Q: The target is a YjbQ family protein from Thermoprotei.

Target sequence: MRILKQEDFFIVTHGPTKLFDITERVAEIAKDIDIGLVNVFSKGSTGGLVVLPRDSNTIENYEKDLWKLIPIYGWRHPGNAYAHLRSSLIGTSINVIVEKGKLLLPPRNGIFFLENQFTNARRRHILVTIIVE

Starting antibody Fv, with heavy and light chains each numbered sequentially: VH: DVQLQESGPSLVKPSQTLSLTCSVTGDSITNDDWSWIRKFPGNRLEYMGYVDDEGEAEYNPSLKSRISITRDTSKNQYYLDLNSVTTEDTATYYCANIALDYWGQGTLVTVSA VL: DIVLTQSPATLSVTPGNSVSLSCRASQSVFNDLHWYQQKSHESPRLLIKAASERASGIPSRFSGSGSGTDFTLSINSVETEDFGMYFCQQFVSKLTTFGGGTKLEIK

A model of the two together, with the target as the first chain:
């Protein structure tokens, strides 16, 4: 196995609990790959990566429902503990297969960055590494 | 509301360091990332770099050997230092947040002997 | 490095007429393309974010369209306060870049 390509990109986010669709950015990096493993890595411990249906209603419901699962309060470490806990449970890295230049995602699904931090604006660094045989 | 104000000298001699301050009011600077932008004569905008919520900076490669962007959270201020200036550094300098939706008024800095 | 090329460099218009300003990116910026207005002796003001969303307080005569590499700012029925510089900008690259600008001036 070898790293064929490693590229990065940036997004400006706001939070908390907002999803940012990065599917096309990842797909552009992977478009010329016949078969490989695409690792997507979010640099930082207060954001996460998820695969979800891309329709706006699903995204809106996910954003609201995440507060039920990991609320802002009630944690032993005050401050932004909720953001680190969400990021730890969800994960800051995902793997997606590319085949014939297409990401093998469930139908109508995309790759999303989840901003867990209370912030007016943040610049987030996303690394994409493609590994081939 | 967030307000930004640049301060510093309006005239700097060649080979000296240009030092500017941005004072932020209406929010803590820890809640955003903060930029410096300059506008040359002839209306060209150049993004110079930013400092993040952890105090780490990223710089335009064309300036990387000469530029420093830092912050002081206790004063709610961030700073630009540009070393070894020439007349080509004459510009209006702006501070702004990372999303570029809040801008200072700008300060004209002229570099001449 | 993502280059944004604006055209035309200067656009002369009689107030009341409509205009379109172009911004082309050297590679896809998806919908991450933003428009700014800068009048003489003022700071840049955000007009349009994410290709098509008007910023708060921006009159409806301003609209944006496009995706990928080709973007347009439209001003319907130009008013005298609209004259000045217009810049496009993107957040996709490690450091943001601006277009070279279009000067909108009275004919």
């Amino acid at each position: 196995m070898r790293i064929l390509k490693q590229e990065d990109f940036f997004i400006v986010t706001h939070g908390p609990t907002k999803l940012f669709d990065i599917t096309e950015r990842v797909a552009e990096i992977a478009k010329d790959i016949d078969i490989g493993l695409v690792n997507v890595f979010s640099k930082g411990s207060t954001g996460g990566l998820v695969v979800l249906p891309r329709d706006s209603n699903t995204i809106e419901n996910y954003e609201k429902d995440l507060w039920k699962l990991i609320p802002i309060y009630g944690w032993r470490h005050p401050g932004n503990a909720y953001a680190h806990l969400r990021s730890s449970l969800i994960g800051t890295s995902i793997n997606v297969i590319v085949e014939k230049g297409k990401l093998l995602l469930p139908p109508r699904n995309g790759i999303f960055f989840l901003e867990n931090q209370f912030t007016n604006a943040r610049r987030r660094h996303i690394l994409v590494t493609i590994i081939v045989e | 509301d967030v307000q930004l104000q640049e301060s510093g000298p309006s005239l700097v001699k060649p080979s000296q360091t240009l030092s500017l301050t941005c004072s932020v009011t209406g929010d803590s600077i820890t809640n955003d990332d903060w930029s410096w932008i300059r506008k040359f004569p002839g209306n060209r905008l150049e993004y110079m770099g930013y400092v993040d919520d952890e105090g780490e900076a990223e710089y335009n490669p064309s300036l990387k050997s000469r530029i420093s962007i830092t912050r002081d959270t206790s004063k709610n201020q961030y700073y630009l230092d540009l070393n070894s200036v020439t007349t080509e550094d004459t510009a209006t300098y702006y501070c702004a947040n990372i999303a570029l939706d809040y801008w200072g008024q700008g300060t004209l800095v002229t570099v001449s002997a | 490095d993502i280059v944004l090329t604006q055209s035309p460099a200067t656009l002369s218009v009689t107030p009341g007429n409509s205009v379109s300003l172009s911004c082309r990116a050297s590679q896809s910026v998806f919908n991450d393309l933003h428009w700014y207005q800068q009048k003489s002796h003022e700071s840049p003001r955000l007009l349009i974010k994410a290709a098509s969303e008007r910023a708060s307080g921006i009159p409806s005569r301003f609209s944006g369209s496009g995706s990928g590499t080709d973007f347009t700012l439209s001003i319907n029925s130009v008013e005298t306060e609209d004259f000045g510089m217009y810049f496009c900008q993107q957040f996709v690259s490690k450091l943001t870049t601006f277009g070279g600008g279009t000067k909108l001036e009275i004919k």

A: All structures and effects here are computed rather than measured, with each effect reflecting how a structure prediction model scores the interface.

Q: What happens with heavy D32Q and heavy A99F together?

A: The calculation strongly disfavors the pair. In the starting design, heavy D32 in CDR-H1 rests against target A121, while heavy A99 in CDR-H3 only grazes target V12 and A121. The variant cannot be placed reliably on the target. Two larger side chains may crowd this patch, but neither can be blamed alone.

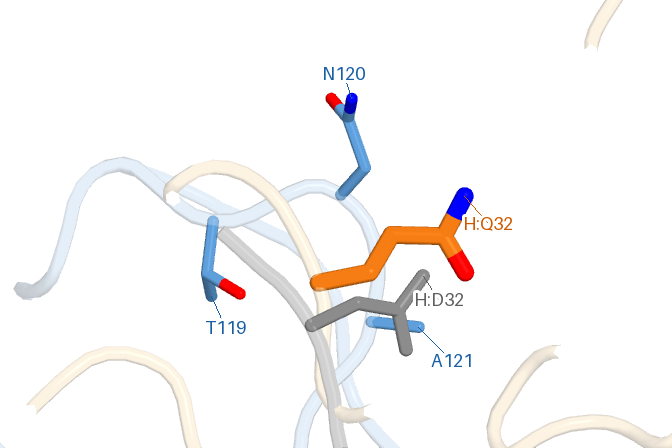
Heavy D32Q is shown near target T119, N120 and A121, with the old side chain gray, the new one orange and target residues blue. Dashes in these pictures mark polar contacts in a single prediction; the text counts only contacts that most of the models share.

Q: What about light V92I?

A: The predicted effect is positive, and this becomes the baseline. The CDR-L3 residue keeps its backbone hydrogen bond to target F10 and now also packs against target R25. Light D32 loses its salt bridge to that arginine, so the extra carbon's contact apparently outweighs the loss.

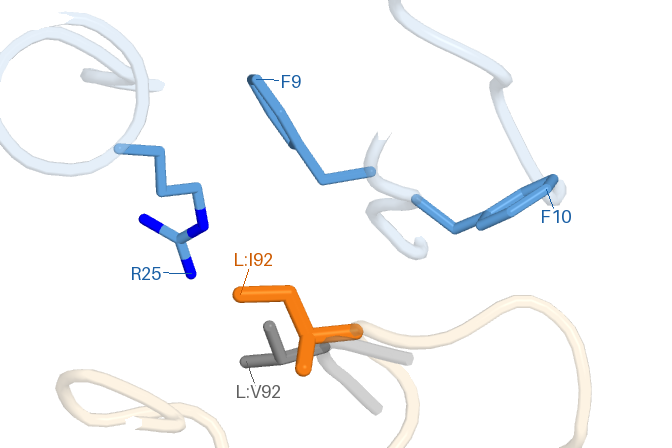
Light V92I is shown with target F9, F10 and R25.

Q: How does light K94R fare?

A: It scores about the same, so the baseline stands. Either residue at this CDR-L3 position lies against target F10 and hydrogen-bonds through its backbone to target R123. One long, positive side chain seems to do the other's job.

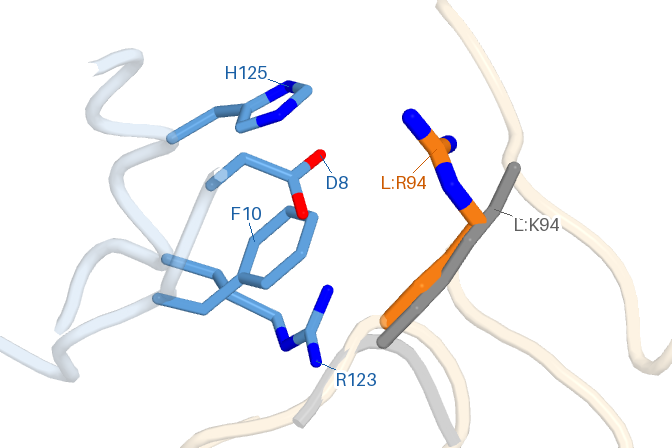
Light K94R appears beside target D8, F10, R123 and H125.

Q: And heavy D53N with heavy A99M?

A: This variant is expected to be a much weaker binder. Heavy D53 in CDR-H2 packs against target R122 and forms a salt bridge with it, while heavy A99 just brushes target V12 and A121. No dependable arrangement emerges after the replacements. The cause could be the lost negative charge, methionine's bulk or both.

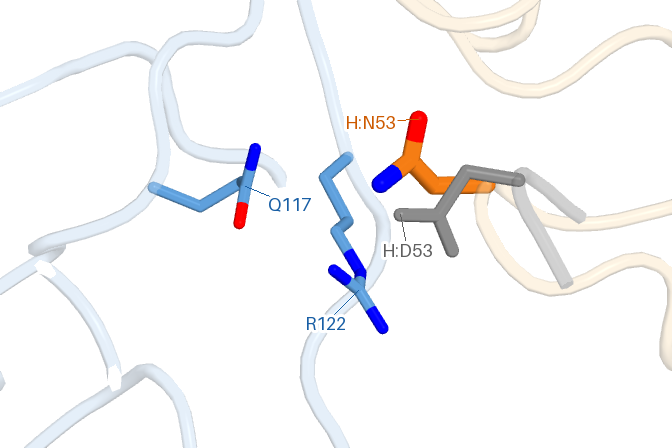
Heavy D53N is drawn with target Q117 and R122.

Q: What does light T96Q do?

A: It is far inferior by the score. Light T96 in CDR-L3 makes only glancing contact with target R123, and the variant's placement is uncertain. That small contact does not explain so large a drop, though the longer glutamine may fit poorly in the loop.

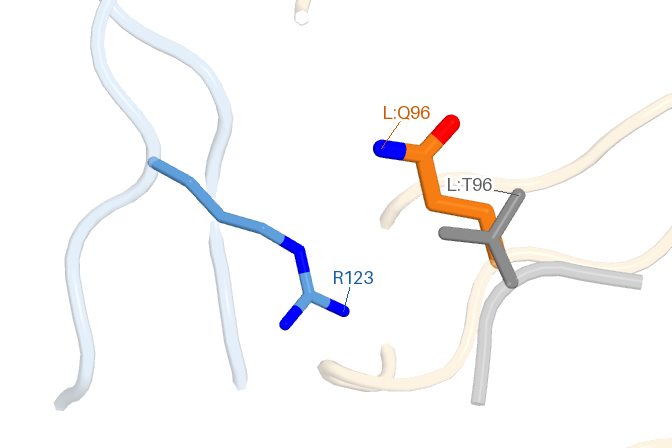
Light T96Q is shown near target R123, with the variant laid onto the earlier design's pose.

Q: How about heavy D32S?

A: The calculation favors it, and it joins light V92I in the baseline. The aspartate packs against target N120 and A121, whereas serine only skims these and target T119. Since the contact becomes lighter, the benefit may come from removing bulk or charge beside uncharged target residues.

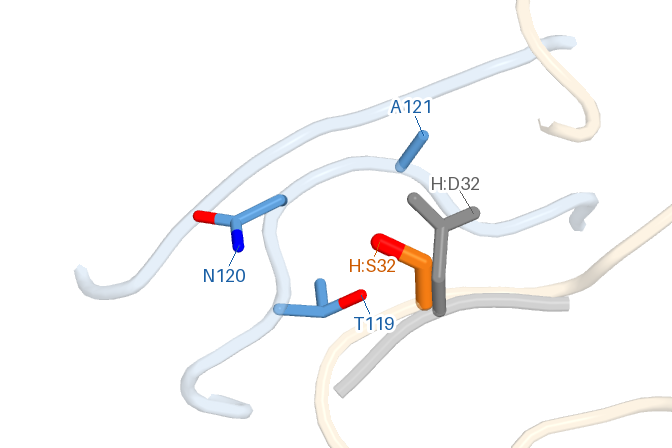
Heavy D32S appears with target T119, N120 and A121.

Q: What follows from heavy S32R plus heavy D33N?

A: The pair is expected to hurt and is not kept. Arginine turns serine's faint contact into packing against target N120 and A121. Heavy N33 does what the aspartate does, hydrogen-bonding to the backbones of target A121 and R123 and leaning on target R122. No lost contact accounts for the decline. Renewed bulk is a possible cause, as is a more positive loop facing two target arginines.

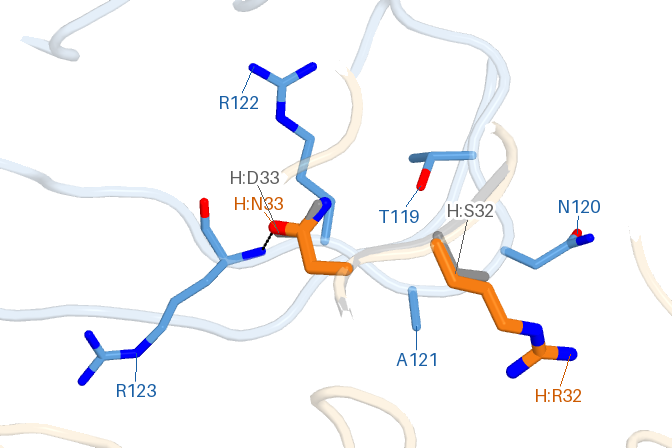
Heavy S32R and D33N are shown with target T119, N120, A121, R122 and R123.

Q: What does light K94R do on the current baseline?

A: The predicted effect is again neutral, and lysine stays. Arginine preserves the contacts with target F10 and R123 and this time adds a salt bridge to target D8. Pairing charges costs them some contact with water, which may cancel the gain.

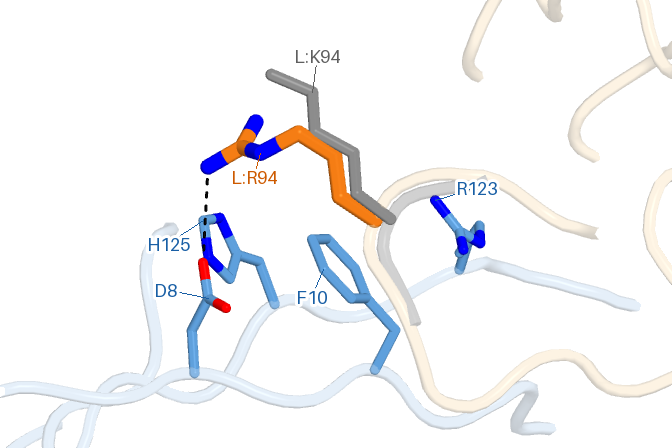
Light K94R is drawn alongside target D8, F10, R123 and H125.

Q: And light F30V together with light F91G?

A: This variant is expected to be a stronger binder, and both replacements enter the baseline. In CDR-L1, light V30 meets the same helical target residues as the phenylalanine: E24, R25 and E28. In CDR-L3, light G91 gives up packing against target V12 but keeps a backbone hydrogen bond to target R123. Meanwhile, light S28 gains contact with target E28, and light D32 recovers its salt bridge to target R25. Shedding aromatic bulk may let the loops settle against the helix, though the two contributions cannot be separated.

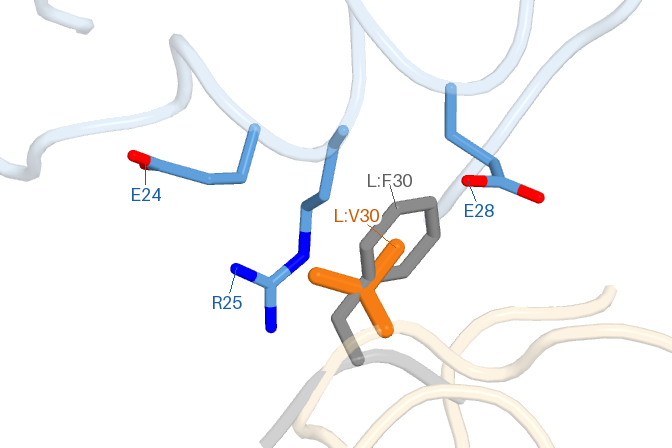
Light F30V is shown beside target E24, R25 and E28.

Q: What is the effect of light D32V?

A: The predicted effect is strongly negative. Valine at this CDR-L1 position loses the salt bridge to target R25 and finds no consistent contact of its own. Light G91 also loses its hydrogen bond to target R123, and light I92 its packing against target F9. An earlier baseline manages without the bridge, so this wider disturbance may matter as well as the charge.

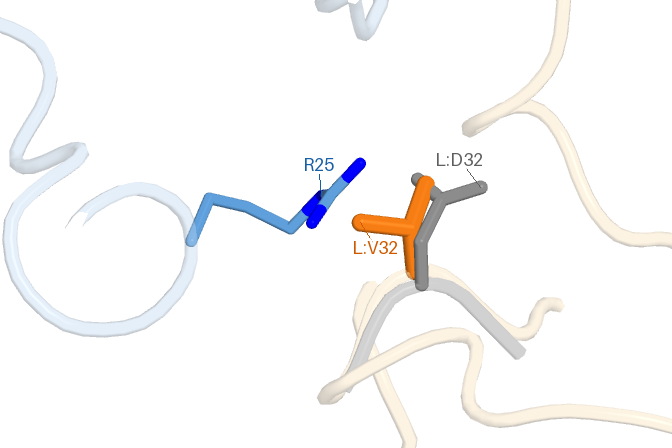
Light D32V appears with target R25.

Q: How does heavy I98W compare?

A: It is heavily disfavored by the calculation. Heavy I98 in CDR-H3 nestles among target V12, A121, R122 and R123. With tryptophan, the model finds no convincing complex, suggesting that the large rings do not fit.

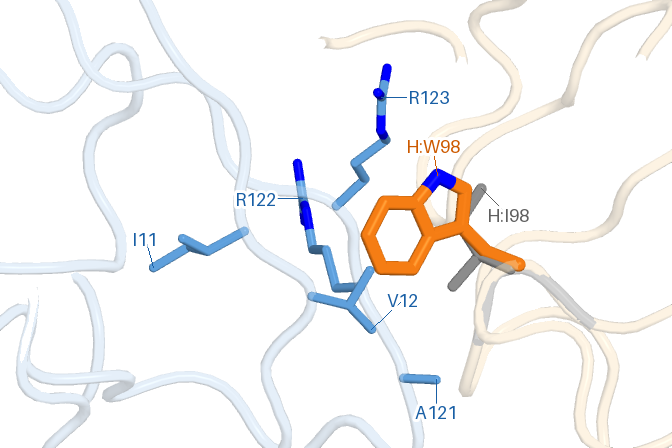
Heavy I98W, laid onto the earlier design's pose, is shown with target I11, V12, A121, R122 and R123.

Q: What about heavy I98L with light V30F?

A: Much weaker binding is expected. The baseline packs heavy I98 against the target's strands and light V30 against its helix, but the variant's contacts cannot be trusted. Leucine matches isoleucine in size and branches differently, so shape may matter. Light F30 is tolerated in earlier baselines, which points toward the leucine, but those lack light G91, leaving the cause unsettled.

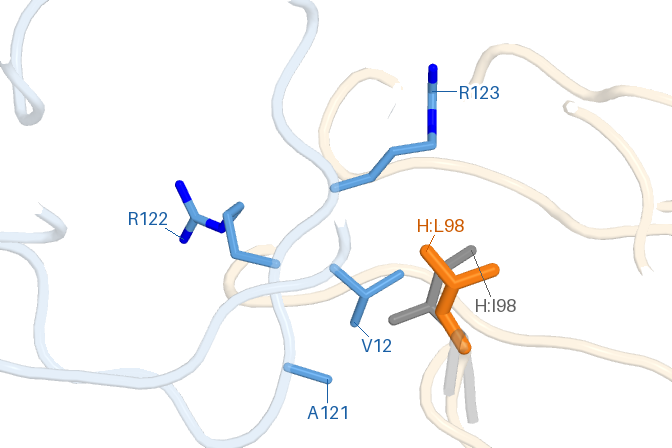
Heavy I98L is drawn with target V12, A121, R122 and R123.

Q: What comes of heavy N31I?

A: The calculation shows no real preference, so asparagine remains. Both residues hydrogen-bond through the CDR-H1 backbone to target T119 and N120, and isoleucine adds packing against target F118 and N120. The backbone probably does the useful work here.

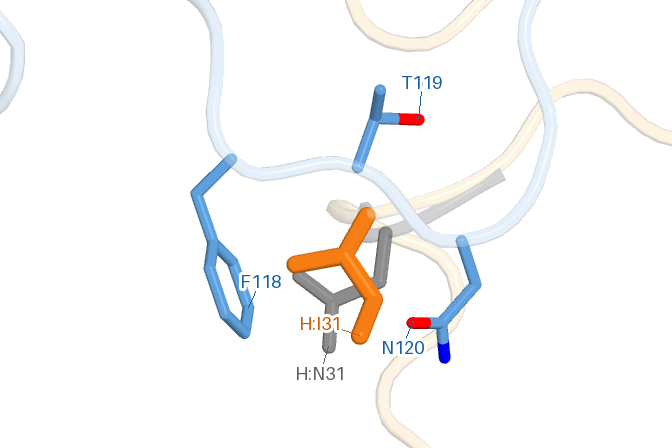
Heavy N31I appears beside target F118, T119 and N120.

Q: And light I92L?

A: It is about level by the score and is not carried forward. Like isoleucine, leucine packs against target F9 and R25 and makes the backbone hydrogen bond to target F10. This site seems to accept either branching pattern.

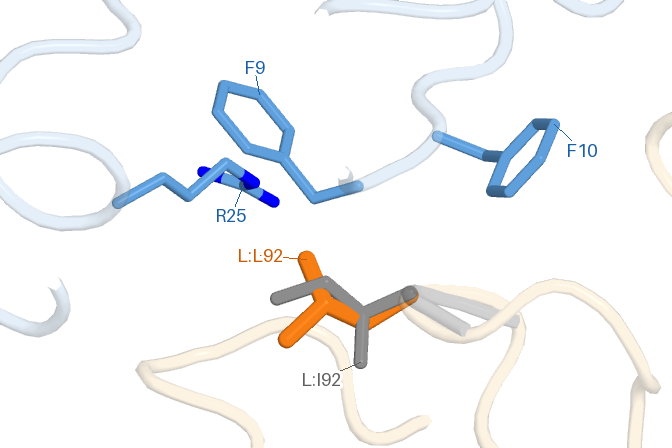
Light I92L is shown with target F9, F10 and R25.

Q: What happens with heavy D33S and light D32F?

A: Together they are expected to hurt greatly, and the baseline holds. Heavy D33 hydrogen-bonds to the backbones of target A121 and R123 and touches target R122, while light D32 pairs with target R25. The variant has no reliable modelled position. Removing two negative charges near arginines is a plausible cause, although the light D32V result suggests that losing the light-chain aspartate could be enough.

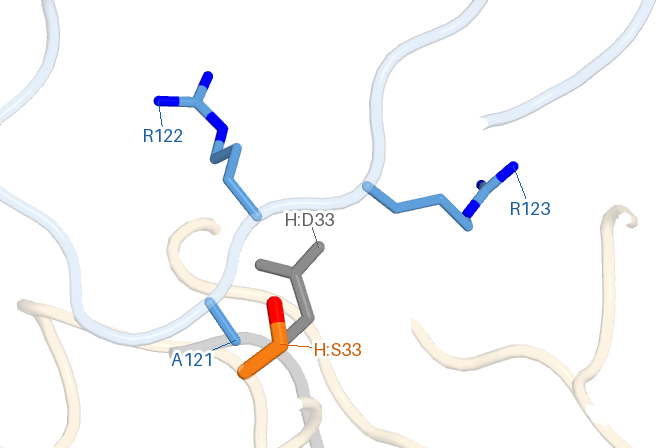
Heavy D33S is drawn with target A121, R122 and R123.

Q: Which design is best overall?

A: The one carrying heavy D32S and light F30V, F91G and V92I. It is far superior to the start by the score, and its interface is predicted with confidence.

Its sequence: VH: DVQLQESGPSLVKPSQTLSLTCSVTGDSITNSDWSWIRKFPGNRLEYMGYVDDEGEAEYNPSLKSRISITRDTSKNQYYLDLNSVTTEDTATYYCANIALDYWGQGTLVTVSA VL: DIVLTQSPATLSVTPGNSVSLSCRASQSVVNDLHWYQQKSHESPRLLIKAASERASGIPSRFSGSGSGTDFTLSINSVETEDFGMYFCQQGISKLTTFGGGTKLEIK

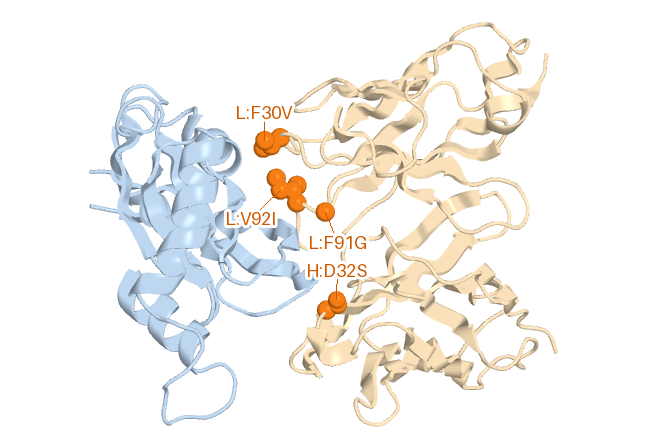
The whole final complex is shown with the target pale blue, the binder pale orange and the side chains that differ from the start as orange spheres.

Q: What does this target want from a binder?

A: The predictions favor acidic residues near its arginines: light D32 at target R25, and heavy D33, D53 and E54 around target R122. Of these, only light D32 is tested alone. They also favor isoleucine at heavy 98, packed against the target's strands, while heavy Y50 contacts target R123 and heavy D27 hydrogen-bonds to target N120.

Backbone hydrogen bonds from heavy N31 and light 91 through 94 complete the modelled grip, and extra side-chain contacts at heavy 31 or light 94 bring no clear gain. The calculation prefers isoleucine or leucine at light 92, a small serine at heavy 32, and the combination of light V30 and G91.

It argues against tryptophan at heavy 98, glutamine at light 96 and valine at light 32. With less certainty, because the evidence comes from paired replacements, it also discourages leucine at heavy 98, large side chains at heavy 32 or 99, and removing the charge from heavy 33 or 53.